Side chains at the interface between a minibinder and Hda

The site on Hda, the DnaA regulatory inactivator of Gammaproteobacteria, poses a problem of mixed chemistry. Leucines, methionines and a tyrosine lie among charged side chains and exposed backbone, so a partner has to cover greasy surface while accommodating polar groups that would otherwise face water. All structures and binding changes described here are predicted, not measured.

The target sequence: MTRQLPLPVELAPQADLADFIAGDNRQLLDLLQRIAADSNDEILFISGGPGSGKTHLLMGLCRRAEQQGRSCAYLPLDELRTLSPALLAGMEAMDILAVDGVQHIAGRDDWEEALFILFNLARDAGRSLVFSADRGPKQLALALPDLRSRLSWGSSYRLQPLDDTGLMELLQTQAQKRGLQLKPKVAQWLLRHCSRSPGNLLGILGRLDQKALAEKRHNLSLPFVQSCL

The starting minibinder, 77 residues long: MTLIEENAIKLEAVKKKVRAKAKESPEEGVELLYKEFAELLYDFKVEYRRRKEKGGFFDFYHRIIRDAVELKKEIKS

Structure prediction before any mutation:
């Protein structure tokens, strides 16, 4: 939580799962769209390195599910691990549980036990469970073998990061959706000068959108972009 | 008033209550934080499902979590 925005009740629209550029991840995205829409009893484990877009993908899943009238609990374990596992109570009532960053609680007996209990309650209730981590479930340093076994029950995917072509397409598609003109040279500049994660790039685009609206412009020229960063 | 607006008011009240306890005892403040935020999250989830209100659950739920993390850091600083 290194950046604190003003605290409006309304939150700006963020990535919609339907708007993600699949790259080599088509099968994963198709499954997530089904989970958001109407699939139940799914167990899915997503692994991938830093900057691969796991967090952004899970947030997109949750927002898509809400748009379709389903409930989704997003559980960011990197933030939650400093709190009490009692905060997980009752989450099995949600249609979808998106548990982000399982590696962050590895070796924490209290959190591992709580997640194991939540897993079993959610399965008994027929919920879909989507986990993410920086490595596969067998490579996590979990102290509880039963939890490691449960995380391996379903499908496992390794998220392939978008290459430059995919990131360019992501930026240009999202700019166009917002009514903004983002020329390839400017998008390439962003890729060279900003963190290359999809979530970071889309966050930058959102800030550019706000400043462009305030200045009544549609063209994200390089001087404009440079002045905003 | 919307469900999100009602719970935003509750969130601020919980933060004030926790801060007051933490002035007396940081350790007791953290214990109250755990209890109060767990209750807030549970009640919000239950009410959200009951009202059939569309949208906003994910974003506000995440705000509750982030506020809890920030408040705990404040108490321990």
């Amino acid at each position: 939580m290194t950046r604190q925005l003003p605290l409006p009740v309304e939150l700006a629209p963020q990535a919609d799962l339907a708007d993600f550029i699949a790259g080599d991840n088509r099968q994963l995205l198709d499954l997530l769209q089904r989970i958001a829409a109407d699939s139940n009893d799914e167990i899915l484990f997503i692994s991938g390195g830093p900057g691969s877009g796991k967090t952004h993908l899970l947030m997109g899943l949750c927002r898509r599910a809400e748009q379709q009238g389903r409930s989704c609990a997003y559980l960011p374990l990197d933030e939650l691990r400093t709190l009490s596992p009692a905060l997980l109570a009752g989450m099995e009532a949600m249609d979808i549980l998106a548990v982000d960053g399982v590696q962050h609680i590895a070796g924490r007996d209290d959190w591992e036990e709580a997640l194991f209990i939540l897993f079993n309650l959610a399965r008994d209730a027929g919920r879909s469970l989507v986990f993410s981590a920086d490595r596969g479930p067998k490579q996590l340093a979990l102290a509880l073998p039963d939890l490691r076994s449960r995380l391996s029950w379903g499908s496992s995917y390794r998220l392939q990061p978008l290459d430059d072509t995919g990131l360019m397409e992501l930026l240009q598609t999202q700019a166009q959706k917002r009514g903004l003109q983002l020329k390839p040279k400017v998008a390439q500049w962003l890729l060279r000068h900003c963190s290359r994660s999809p979530g970071n790039l889309l966050g930058i685009l959102g800030r550019l959108d706000q400043k462009a609206l305030a200045e009544k412009r549609h063209n994200l020229s390089l001087p404009f972009v440079q002045s905003c960063l | 008033m919307t469900l999100i607006e009602e719970n935003a008011i509750k969130l601020e009240a919980v933060k004030k209550k926790v801060r007051a306890k933490a002035k007396e005892s940081p350790e007791e403040g953290v214990e109250l934080l755990y209890k109060e935020f767990a209750e807030l999250l549970y009640d919000f989830k239950v009410e959200y499902r009951r009202r059939k209100e569309k949208g906003g659950f994910f974003d506000f739920y995440h705000r509750i979590i982030r506020d809890a993390v920030e408040l705990k850091k404040e108490i321990k600083s």

The binder meets Hda with its second and third helices and the loop between them. Each variant is made from the best design so far, called the incumbent, and compared with it.

Would p.Lys54Asn be considered an affinity-maturing change?

Result: No, predicted affinity stays flat. Binder position 54 lies in the loop, where neither lysine nor asparagine keeps a steady hold on Hda. Elsewhere, binder Arg66 reaches target Pro6, while binder Phe57 loses its backbone hydrogen bond to target Glu66, with little net effect. The starting design remains the incumbent.

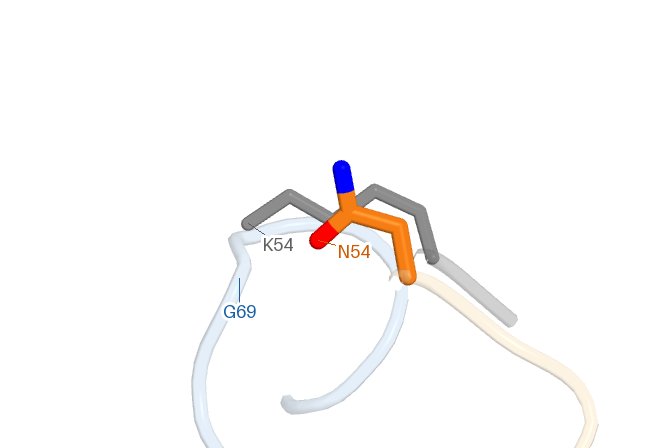
The p.Lys54Asn site with target Gly69, showing the old side chain in gray, the new one in orange and the target in blue. The close-ups each come from a single predicted structure, whose polar contacts are dashed; some don't hold up in repeat predictions, and the text doesn't count them.

Does the variant with p.Leu41Glu and p.Lys72Gln bind the target more tightly than the incumbent does?

Result: No, it is predicted to bind less tightly and is set aside. In the incumbent, Leu41 of the second helix rests against target Leu87, and Lys72 of the third touches target Leu83 and hydrogen-bonds to the backbone of target Thr82. The variant cannot be placed reliably on Hda. A carboxylate beside a leucine is probably costly, and glutamine has less reach than lysine, but the two effects cannot be separated.

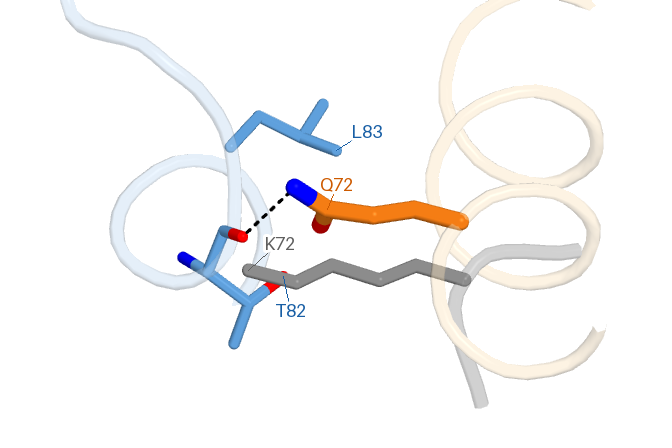
The p.Lys72Gln site with target Thr82 and Leu83.

With p.Leu33Lys, is binding to the target tightened or loosened?

Result: Loosened, by the look of the prediction, so leucine stays. Binder Leu33, in the second helix, only grazes target Leu83, and the lysine variant has no dependable docked arrangement. So slight a contact hardly explains the loss. The leucine may instead support the binder's own helical packing, which a charge could disturb.

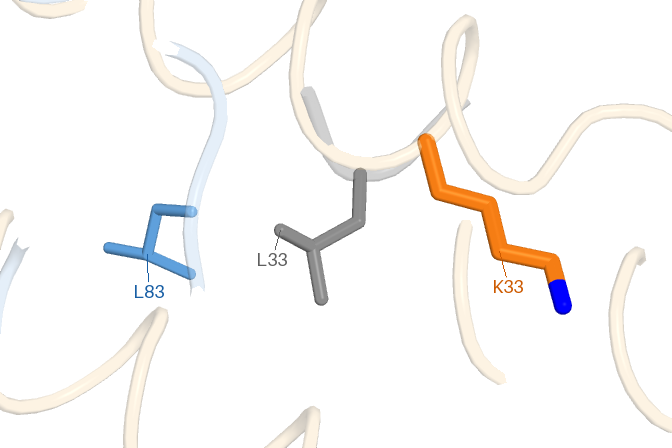
The p.Leu33Lys site with target Leu83.

In the computational model, does p.Val69Phe tighten or loosen the complex with the target?

Result: It loosens the modelled complex, and valine is retained. Binder Val69, on the third helix, nestles against target Glu79 and Leu83. With phenylalanine, the binder's placement becomes uncertain. A plausible reading is that the space suits a compact side chain and cannot take an aromatic ring.

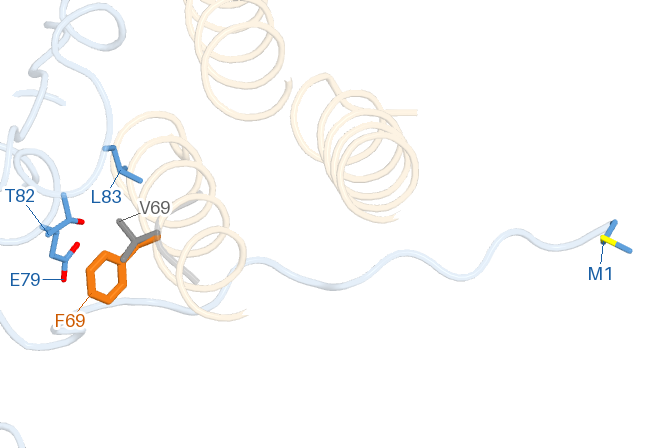
The p.Val69Phe site with target Glu79, Thr82 and Leu83.

Statement: p.Phe58Asp would impair recognition of the target. True?

Result: True, predicted recognition is severely impaired, and the mutation is dropped. Near the start of the third helix, binder Phe58 lies against target Met59, Cys62, Arg63 and Tyr74, while its backbone hydrogen-bonds to target Glu66. No trustworthy complex emerges with aspartate. A short, charged group probably covers this largely nonpolar patch poorly and may also repel target Glu66.

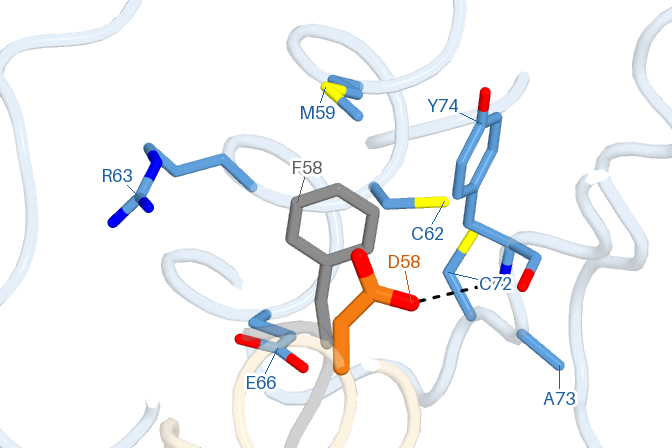
The p.Phe58Asp site with target Met59, Cys62, Arg63, Glu66 and Tyr74.

Would p.Lys72Met leave the binder holding the target any differently from the incumbent?

Result: Yes, more weakly in the prediction, so lysine stays. Methionine could mimic the hydrocarbon stretch that binder Lys72 lays against target Leu83, but it lacks the amino group that bonds to the backbone of target Thr82. That polar tip seems to matter, although the variant's bound geometry is too uncertain to confirm it.

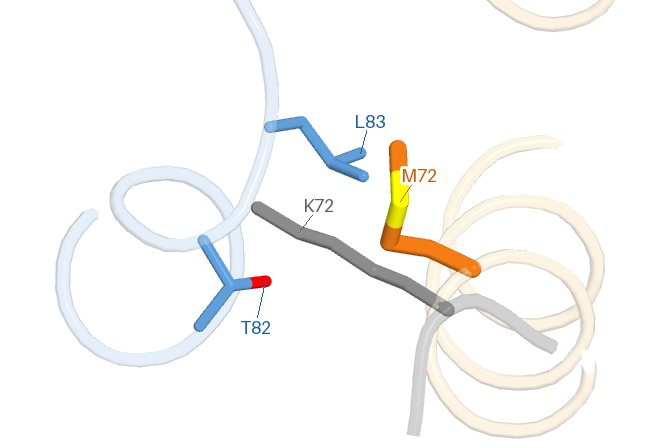
The p.Lys72Met site with target Thr82 and Leu83.

Would p.Leu41Arg together with p.Gly56Met count as an affinity-maturing change?

Result: No, the pair sharply erodes predicted affinity and is discarded. Arginine brings bulk and charge to where binder Leu41 meets target Leu87. Methionine replaces the binder's loop glycine, whose backbone bonds to target Glu66 and may need glycine's flexibility to do so. The variant finds no convincing seat on Hda, and either mutation or both could be responsible.

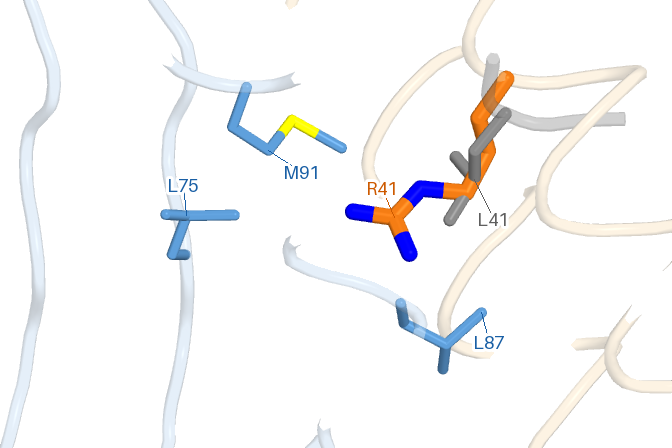
The p.Leu41Arg site with target Leu75, Leu87 and Met91.

Does the p.Arg66Val variant bind the target more tightly than the incumbent does?

Result: No, it is expected to bind about as tightly, and the incumbent stands. Binder Arg66, on the third helix, forms a salt bridge with target Glu79, which valine merely brushes. The bridge apparently adds little, perhaps because water solvates the separate charges nearly as well.

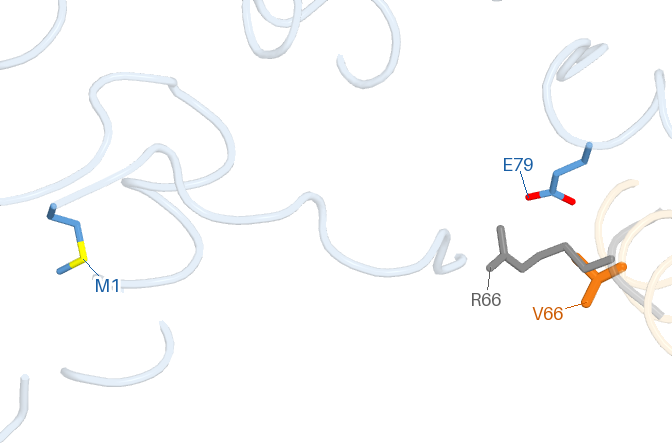
The p.Arg66Val site with target Met1 and Glu79.

With p.His62Met, is binding to the target tightened or loosened?

Result: Tightened, by the look of the model, and this variant becomes the incumbent. Both side chains lean on target Tyr74 from the third helix, but flexible, nonpolar methionine may fit the ring better. Binder Tyr61 also shifts from target Leu75 to Tyr74, bonding to its backbone, and binder Leu41 moves from target Leu87 to Met91. The gain may owe something to this rearrangement.

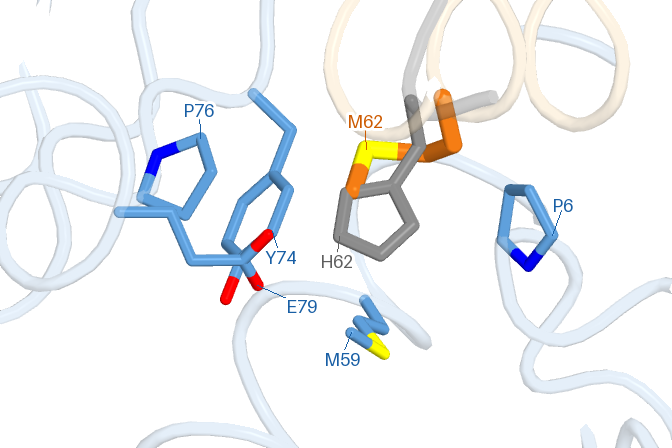
The p.His62Met site with target Met59, Tyr74 and Pro76.

In the computational model, does p.Tyr34Leu tighten or loosen the complex?

Result: Neither; the modelled complex is about as stable, and tyrosine is kept. From the binder's second helix, leucine covers target Leu83 and Ser84 as Tyr34 does. Neither the aromatic ring nor its hydroxyl appears necessary for that job.

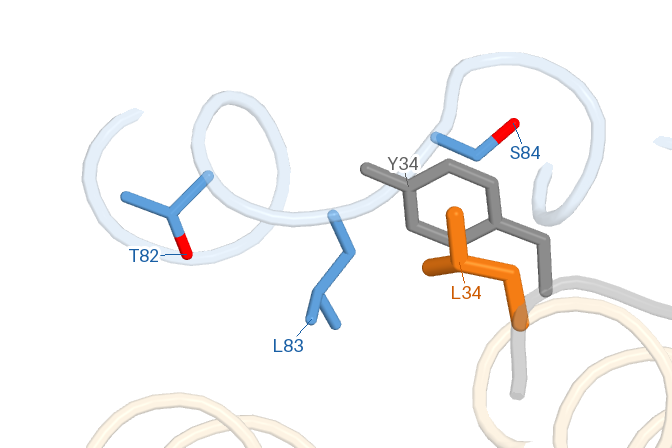
The p.Tyr34Leu site with target Thr82, Leu83 and Ser84.

Statement: p.Tyr34Asn combined with p.Phe58Glu would impair recognition of the target. True?

Result: True, recognition is predicted to suffer, and neither is adopted. Binder Asn34 keeps target Ser84 but loses Leu83, while binder Glu58 retains only target Tyr74 from the phenylalanine's patch. The backbone hydrogen bonds from binder residues 56 to 58 to target Glu66 also vanish. Lost nonpolar cover and repulsion between the glutamates are plausible causes, though neither mutation is isolated.

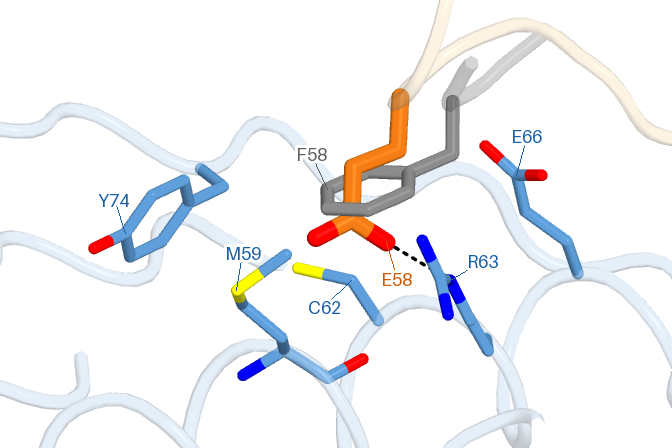
The p.Phe58Glu site with target Met59, Cys62, Arg63, Glu66 and Tyr74.

Would p.Lys54His leave the binder holding the target any differently from the incumbent?

Result: No, essentially no differently in the prediction, so lysine remains. Histidine skims target Glu66, whereas lysine has no lasting partner, and binder Leu41 slips off target Met91. As with asparagine, this loop position seems too peripheral to matter much.

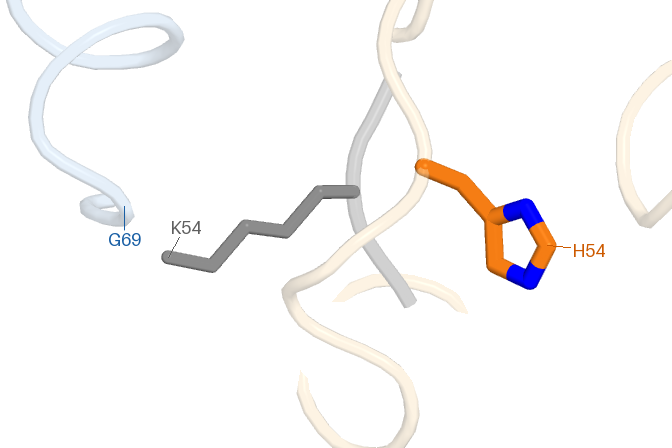
The p.Lys54His site with target Gly69.

Would p.Tyr34Ala together with p.Phe58Asp be considered affinity-maturing?

Result: No, computed affinity erodes greatly, and the incumbent is unchanged. The binder gives up one ring against target Leu83 and Ser84 and another against the patch around target Tyr74, and its position on Hda becomes unreliable. Aspartate alone is very damaging in the starting design, so it could account for this loss, while alanine's share is unknown.

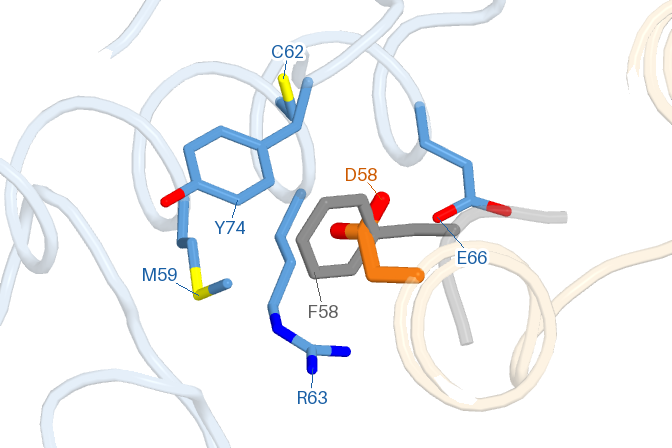
The p.Phe58Asp site with target Met59, Cys62, Arg63, Glu66 and Tyr74.

Does the variant with p.Phe58Leu and p.Tyr61Phe bind the target more tightly than the incumbent does?

Result: Yes, more tightly in the model, and both mutations join Met62 in the new incumbent. Binder Leu58 keeps nonpolar contact with target Cys62, Arg63 and Tyr74, but loses Met59 and the backbone bond to Glu66. A helical turn along, binder Phe61 has no hydroxyl to offer the backbone of target Tyr74 and lies against target Leu75 and Met91. Binder Met62 gains target Pro76, and binder Leu41 returns from target Met91 to Leu87. The helices may sit more comfortably, but the credit belongs to the pair.

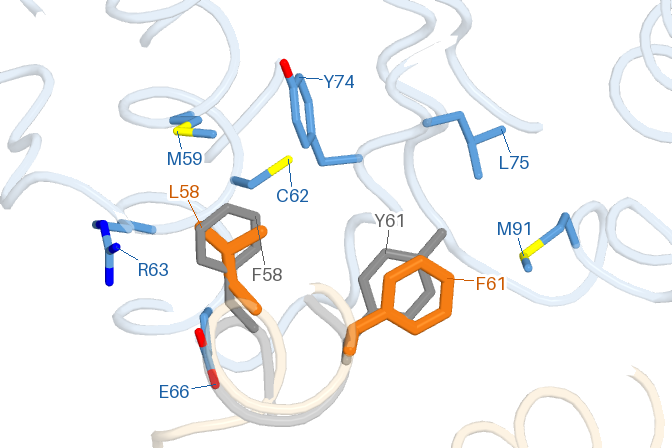
The p.Phe58Leu and p.Tyr61Phe sites with target Cys62, Arg63, Tyr74, Leu75 and Met91.

With p.Tyr34Ala alone, is binding to the target tightened or loosened?

Result: Loosened, going by the prediction, so tyrosine stays. Alanine's methyl group falls short of target Leu83 and Ser84, which binder Tyr34 covers, and binder Lys72 also parts from target Leu83. A new contact between binder Phe57 and target Ala73 apparently does not compensate. In this incumbent, a larger side chain at position 34 seems useful.

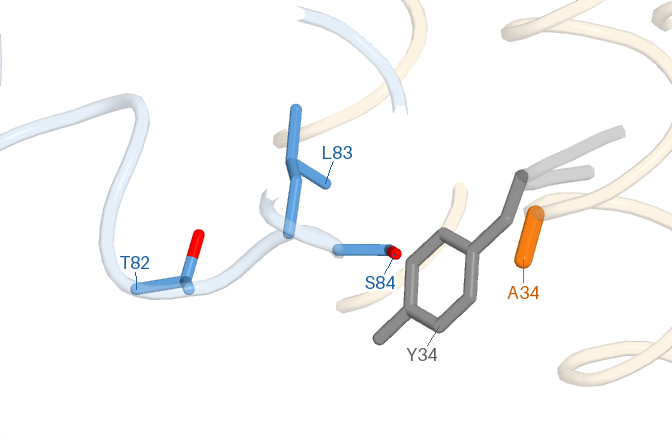
The p.Tyr34Ala site with target Thr82, Leu83 and Ser84.

In the computational model, does p.Phe61Ser tighten or loosen the complex?

Result: It tightens the modelled complex greatly, and the variant becomes the incumbent. Binder Phe61 touches target Leu75 and Met91, whereas serine makes no stable contact, so the residue's own interactions do not explain the gain. Along the second helix, however, binder Ala38, Leu41 and Tyr42 pick up target Ala86, Met91 and Ala89, respectively. Removing the ring may let that helix settle closer, even as binder Leu58 leaves target Cys62 and binder Lys72 leaves target Leu83.

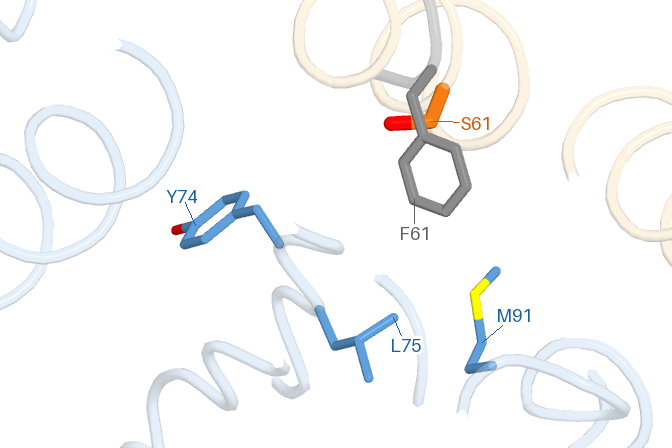
The p.Phe61Ser site with target Tyr74, Leu75 and Met91.

Statement: p.Asp59Glu would impair recognition of the target. True?

Result: Not true; predicted recognition stays steady, and aspartate is kept. Either acid at this position on the binder's third helix forms a salt bridge with target Arg63. The longer glutamate also approaches the like charge of target Glu66, at no evident net cost.

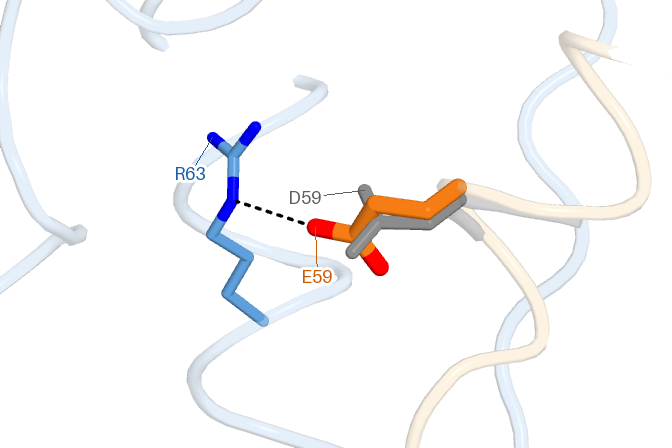
The p.Asp59Glu site with target Arg63.

Would p.Tyr34Ala, now alongside binder Ser61, leave binding any different from the incumbent's?

Result: No, predicted binding is essentially no different, and the incumbent stands. Alanine loses target Leu83 and only grazes target Ser84, while binder Arg63 gains a contact with target Pro8. The same mutation is harmful alongside binder Phe61, so the fit that comes with Ser61 may make the tyrosine less necessary.

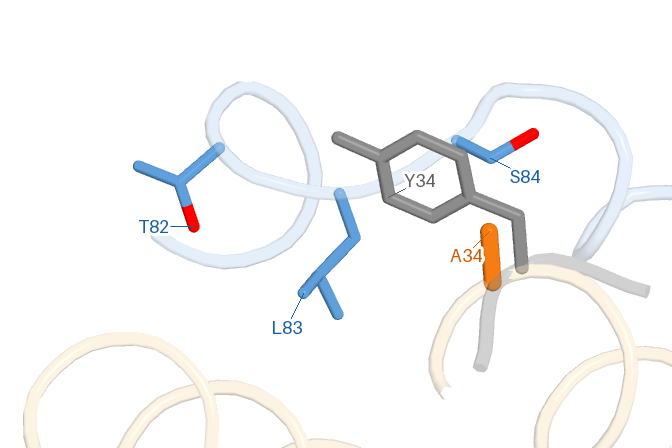
The p.Tyr34Ala site with target Thr82, Leu83 and Ser84.

The best design overall carries p.Phe58Leu, p.Tyr61Ser and p.His62Met relative to the start. It is predicted to bind far better than the starting design, and its interface is modelled with confidence.

Its sequence: MTLIEENAIKLEAVKKKVRAKAKESPEEGVELLYKEFAELLYDFKVEYRRRKEKGGFLDFSMRIIRDAVELKKEIKS

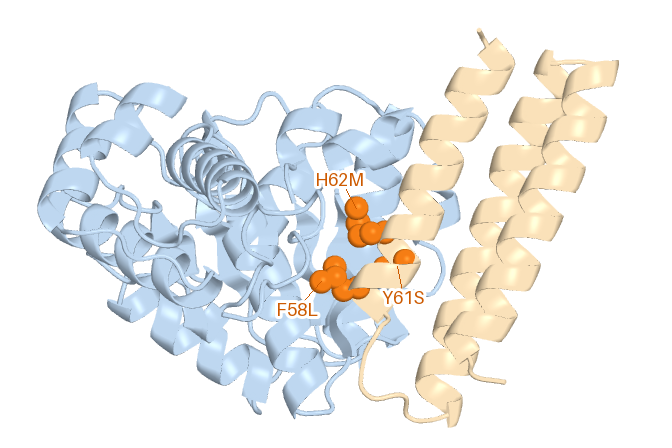
The whole final complex, with Hda in pale blue, the binder in pale orange and the side chains that differ from the start as orange spheres.

What does Hda want from a binder? The predictions favor nonpolar side chains of moderate size on the third helix: Leu58 against target Arg63 and Tyr74, Met62 against target Tyr74 and Pro76, and compact Val69 against target Glu79 and Leu83. At binder position 61 they prefer small serine to an aromatic ring, with Ala38, Leu41 and Tyr42 of the second helix covering the target from Ala86 to Met91. Tyrosine or leucine can serve at binder position 34, although bulk there matters less once Ser61 is present.

Around this core, the favored design bonds to target Glu66 through the backbone of binder residues 56 to 58, and to the backbone of target Thr82 through binder Lys72. Binder Lys45 and Arg49 bond to the backbone of target Gly90 and Ala93, though no variant tests them. Binder positions 54, 59 and 66 tolerate the substitutions tried. The predictions argue against an acid at binder position 58, lysine at 33, phenylalanine at 69 and methionine at 72 and, on the weaker evidence of paired mutations, against a charge at 41.